# Tuning a minibinder against a MoaD/ThiS family protein

The target is a MoaD/ThiS family protein from Chloroflexota, possibly one domain of a longer chain. Its site spans a sheet face, neighboring loops, a short helical stretch and the C-terminal tail.

Target sequence: MRVTLFANFREHAGVKSFDLDLPACTTVQQAVEAIIQRYPALRRHWLNEAGEIHAHVHIFVNGEEYLTLPEAERTLLQPQDSLDFFPPVAGGQL

Starting binder, 66 residues: SLSRAGRRRRLITSRALKLVARKMKQMAREAKALGQPESSKEDANEVARDLARFYARRVDAELRRQ

All structures and binding changes here come from computation, not from experiment. Each variant carries substitutions in the binder and is compared with the baseline, the best design so far.

## Helix 2 and the connecting loop

Q: What does E46A in helix 2 do?

A: The variant ranks higher and becomes the baseline. E46 packs on target A7 and forms a salt bridge with target R10, but lies near target E11. Alanine only grazes A7, while binder Q36 gains a hydrogen bond to target H56. Relief of charge repulsion may outweigh the lost bridge in this pose.

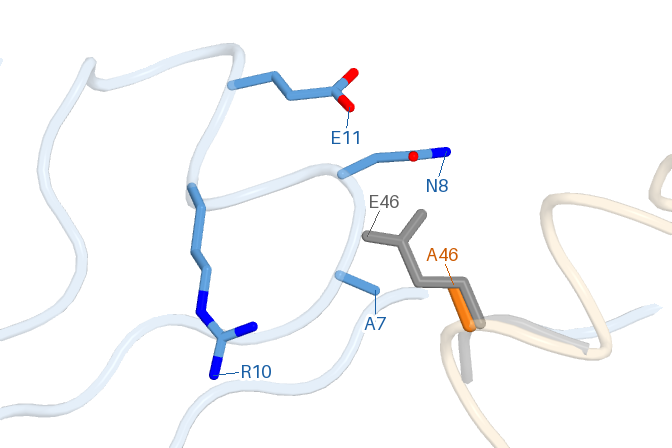
E46A beside target A7, R10 and E11, with the old side chain gray, the new one orange and target residues blue. These views use one predicted model apiece and draw its polar contacts as dashes; the discussion ignores those that don't recur across predictions.

Q: How does L51F fare, further along the helix?

A: It is expected to be a far weaker binder. L51 packs on target F86, and with phenylalanine no reliable complex emerges. The rigid ring probably needs more room than leucine.

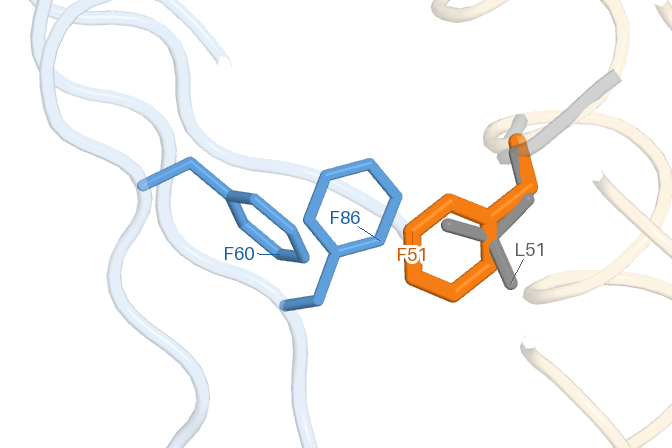
L51F with target F60 and F86.

Q: What about S39V in the loop?

A: This ranks much lower. S39 packs on target V89 and hydrogen-bonds to the backbone of target A90. Valine leaves the pose uncertain, perhaps because it is branched and lacks a hydroxyl.

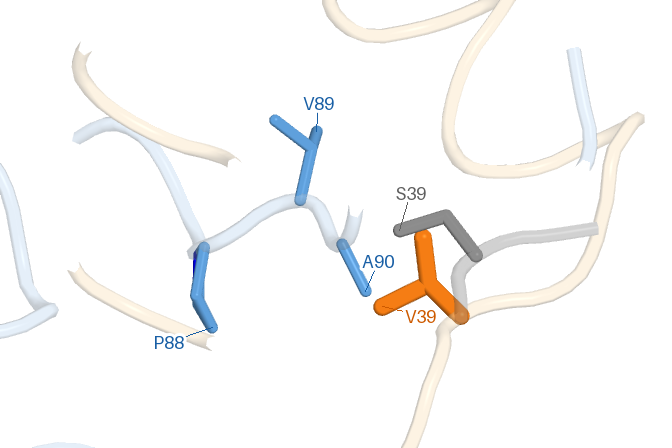
S39V near target P88, V89 and A90.

Q: What follows from A28V, S39D and A46I together?

A: The variant ranks far lower, with no dependable pose. Binder A28 makes a backbone hydrogen bond with target V89, S39 holds the same tail, and A46 grazes target A7. Added bulk or charge could disturb this close approach, but the effects cannot be separated.

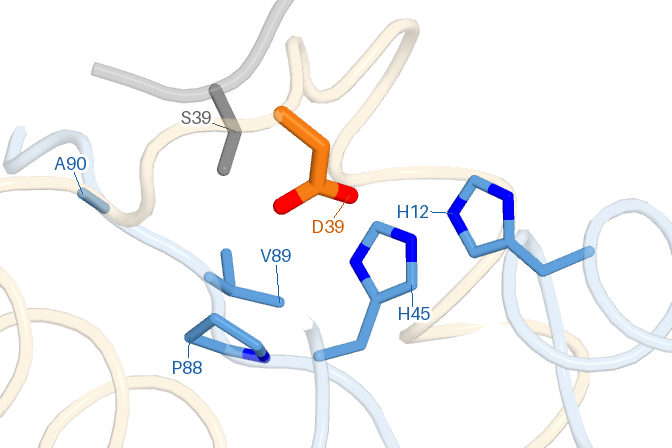
S39D laid onto the earlier pose, near target P88, V89 and A90.

## Both helices along the sheet and tail

Q: How do K23G and A44E fare?

A: A much weaker binder is expected, and its placement is unclear. Glycine cannot keep K23's salt bridge to target E65 and may loosen helix 1. A44E puts a charge where alanine brushes hydrophobic target V89 and L94. Either could be responsible.

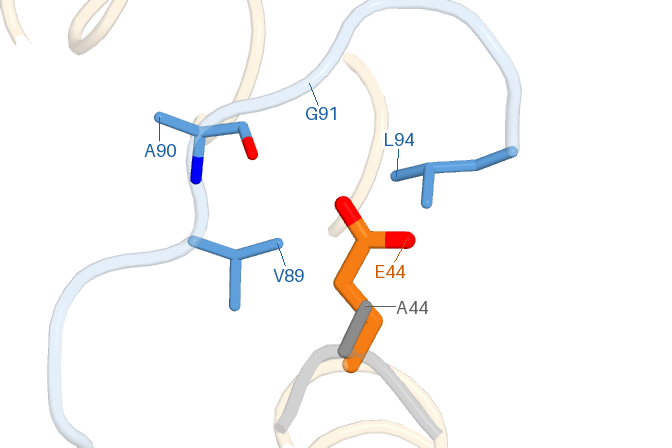
A44E laid onto the earlier pose, near target V89 and L94.

Q: What about K23Q with D43N?

A: The pair ranks far lower and gives no trustworthy pose. Binder D43 only skims target N8, whereas K23 pairs with target E65. Losing the lysine's charge is a plausible cause, though it is not tested alone.

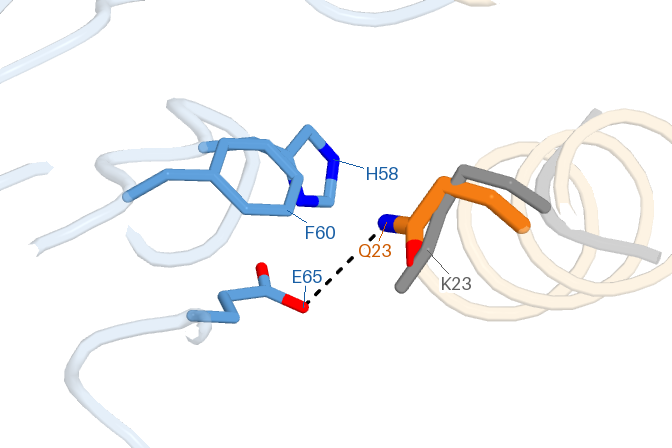
K23Q with target H58, F60 and E65.

Q: What happens when L34M accompanies L51F?

A: The variant ranks much lower. In the baseline, L34 packs on target A55 and H56, and L51 on target F86. L51F alone already unsettles the pose, so the same result here says little about methionine.

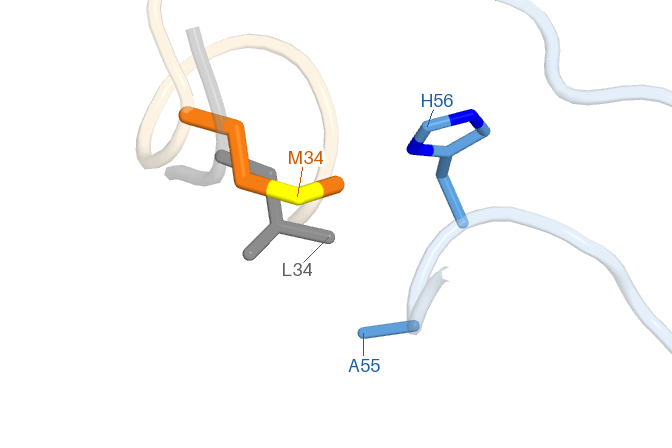
L34M beside target A55 and H56.

Q: How do M27E, E30W and R58P act together?

A: They give a far lower rank and no settled complex. Binder M27 packs on target H58 and V89, E30 grazes H58, and R58 packs on target G63 and bonds to the backbone of target N62. A buried charge, a bulky ring and a helix-breaking proline are all suspects.

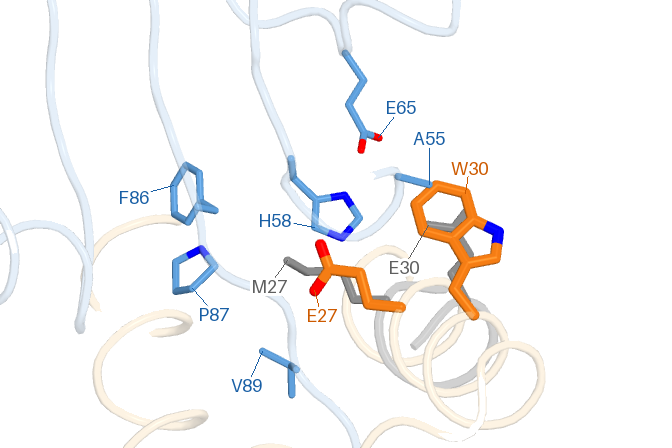
M27E and E30W laid onto the earlier pose, near target H58, F86 and V89.

Q: What comes of L34V with L51W?

A: This is expected to be a far weaker binder, with an unresolved pose. Valine shortens the side chain facing target A55 and H56, and tryptophan enlarges the one facing target F86. Crowding at binder position 51 would fit the phenylalanine results too.

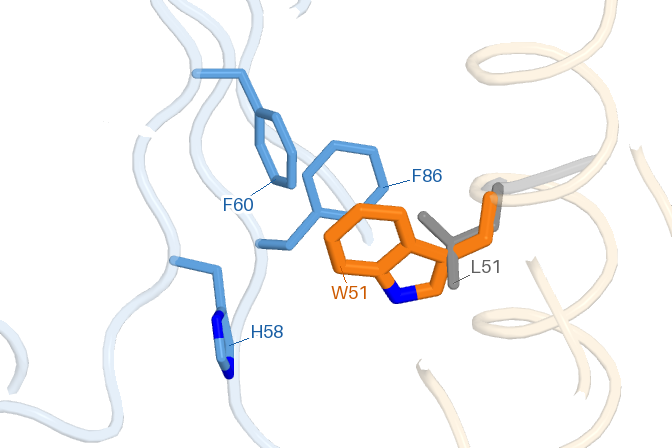
L51W with target H58, F60 and F86.

Q: How about L34M, V47A and Y55F?

A: The trio ranks far lower and cannot be placed with confidence. Binder V47 packs on target P87 and V89, so alanine may leave a gap. L34M alters the side chain facing target A55 and H56, and Y55F removes a hydroxyl from a ring skimming target F60. None is isolated.

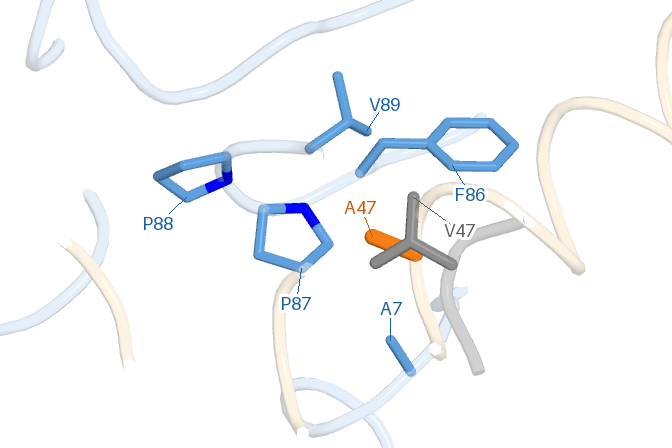
V47A near target F86, P87 and V89.

Q: What do K23V and E30Q do in helix 1?

A: The rank falls steeply, and no reliable pose remains. E30 has only a glancing contact with target H58, while K23V gives up the bridge to target E65. Every variant replacing this lysine fares poorly, though each has a second substitution.

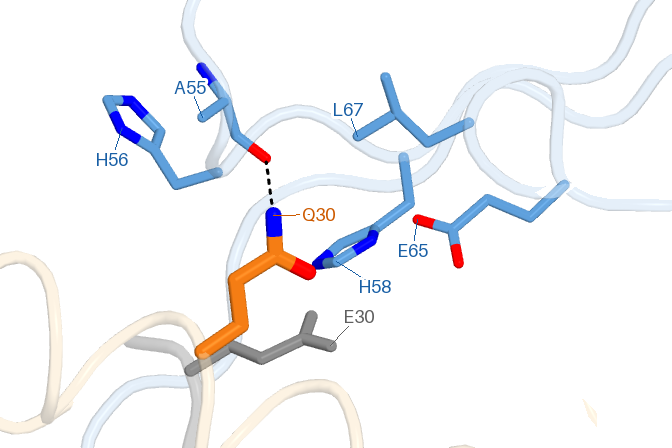
E30Q near target H56, H58 and E65.

## Around the target's F6 and tail

Q: What is the effect of E30R with D50N?

A: A far weaker binder is expected, its pose in doubt. Binder D50 packs on target F6, bonds to the backbone of target A7 and bridges to target R10. Asparagine cannot form that salt bridge, and E30R reverses a charge near target H58. Either may matter.

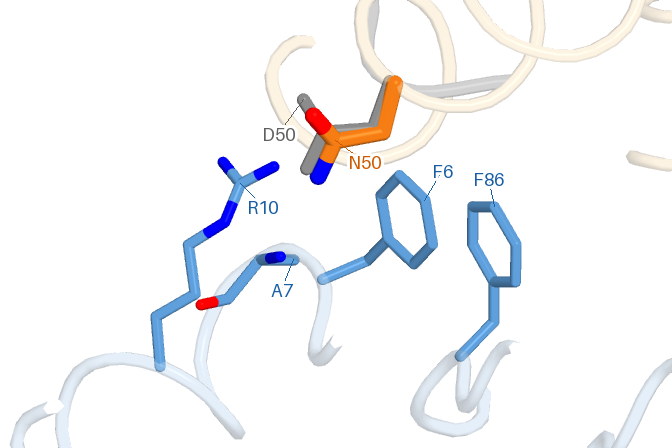
D50N laid onto the earlier pose, with target F6, A7, R10 and F86.

Q: How do E38K, K41E and D50T fare?

A: This variant ranks far higher and becomes the baseline. T50 gives up aspartate's polar contacts and packs on target F6 and F86, whose rings may suit its methyl group. K38 grazes target A90 where E38 packed on target G91, and E41 newly brushes target Q93.

The pose shifts as well. Binder K23 gains packing and a hydrogen bond with target H58, and M27 reaches target F86. Binder A31 and L34 lose their packing on target A90 and A55, respectively, and Q36 loses its bond to target H56. No single substitution can claim the gain.

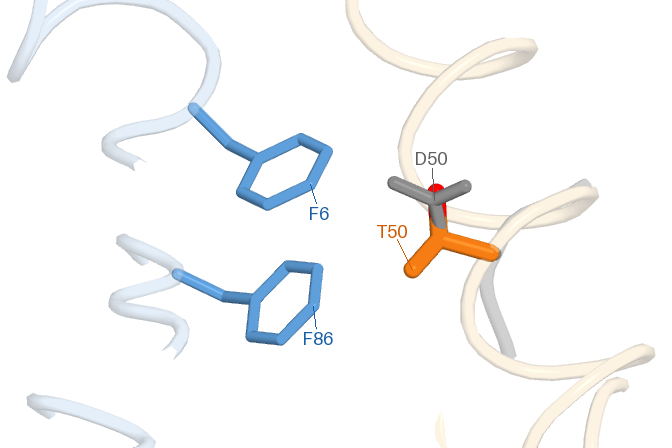
D50T with target F6 and F86, the old binder laid onto the new pose.

Q: What about M27I and A31L in helix 1?

A: They rank much lower, without a dependable pose. M27 now lies against target H58, F86, P88 and V89, and A31 against target P88. Branched or larger side chains may fit this snug patch badly.

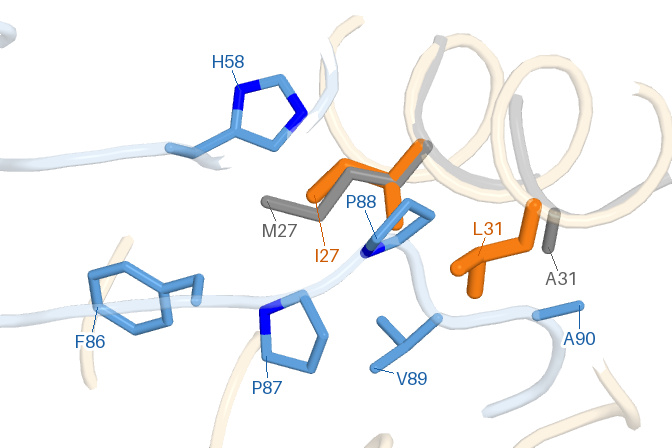
M27I and A31L laid onto the earlier pose, near target H58, F86, P88 and V89.

Q: What does the reversion K38E do?

A: The rank is about the same, so the baseline keeps K38. Lysine grazes target A90, and glutamate grazes target A90 and G91. The earlier gain therefore probably rests on D50T, K41E or both.

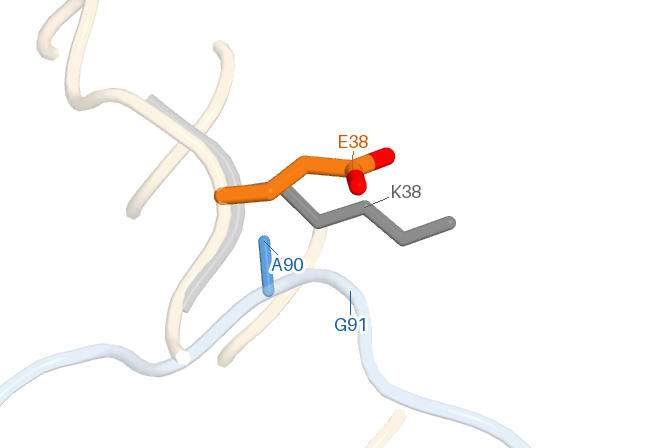
K38E beside target A90 and G91.

Q: How do Q36M and A46E fare?

A: The variant is expected to be a stronger binder and becomes the baseline. M36 packs on target P88, which glutamine only brushed. E46 packs on target F6, which alanine grazed, and restores the bridge to target R10, now without approaching target E11. The shifted pose may explain why glutamate is acceptable again, though the gain could come from either substitution.

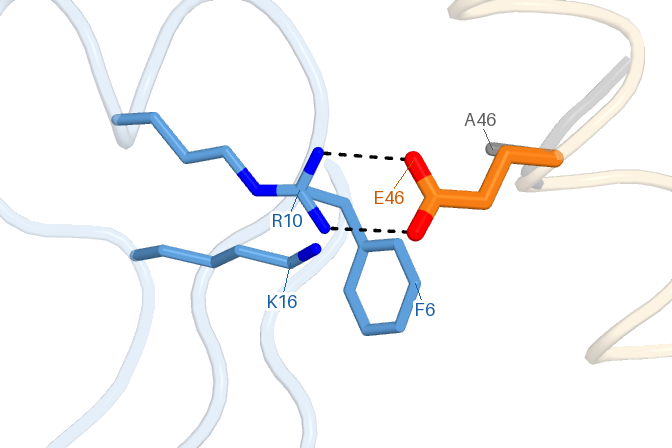
A46E with target F6, R10 and K16.

Q: What does T50V do in helix 2?

A: It ranks about level, and the baseline keeps T50. Both side chains pack on target F6 and F86, although binder V20 loses its packing on target L94 in the variant. Shape seems to matter more here than the hydroxyl.

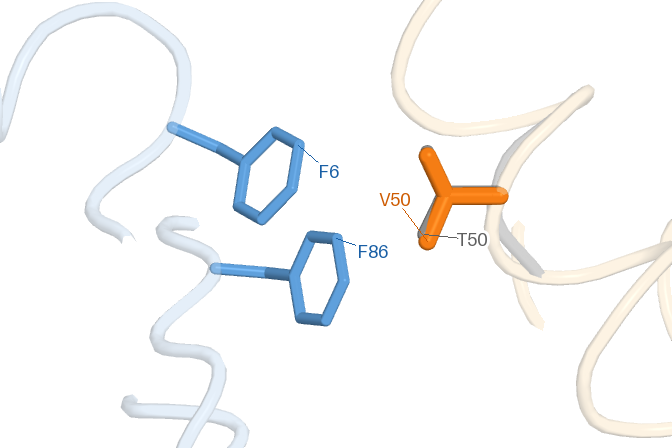
T50V with target F6 and F86.

## What the target asks of a binder

The best design carries Q36M, E38K, K41E and D50T, with E46 restored. It ranks far above the start and has a confidently predicted interface.

Its sequence: SLSRAGRRRRLITSRALKLVARKMKQMAREAKALGMPKSSEEDANEVARTLARFYARRVDAELRRQ

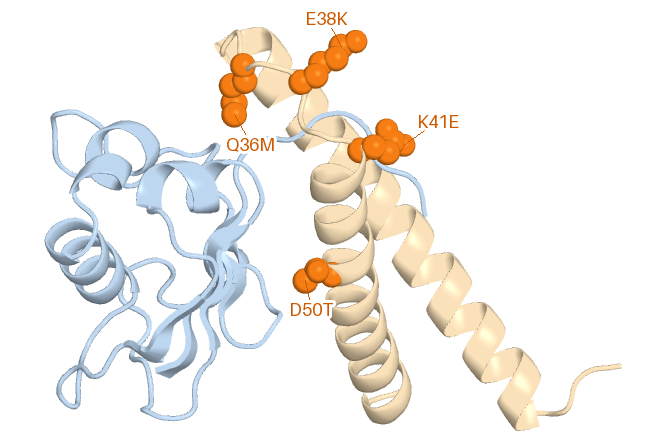
The final complex, target pale blue and binder pale orange, with side chains that differ from the start as orange spheres.

The predictions favor hydrophobic cover for the target's F6, F60 and F86, supplied by binder V47, L51, F54 and a small branched threonine or valine at 50. Along the target's tail, they favor binder M24, M27 and M36 against P88 or V89, with small A28, A31 and S39 allowing a close approach.

At the edges, the favored design pairs binder K23 with target E65 and H58, and binder E46 with target R10, clear of target E11. Binder position 38 accepts either charge.

The clearest substitutions to avoid are phenylalanine at binder position 51 and valine at 39. Less certainly, since the evidence comes from combined substitutions, the predictions also disfavor tryptophan at 51, replacing K23 or M27, shrinking V47, and adding bulk or charge against the target's tail at binder positions 28, 31, 39 and 44.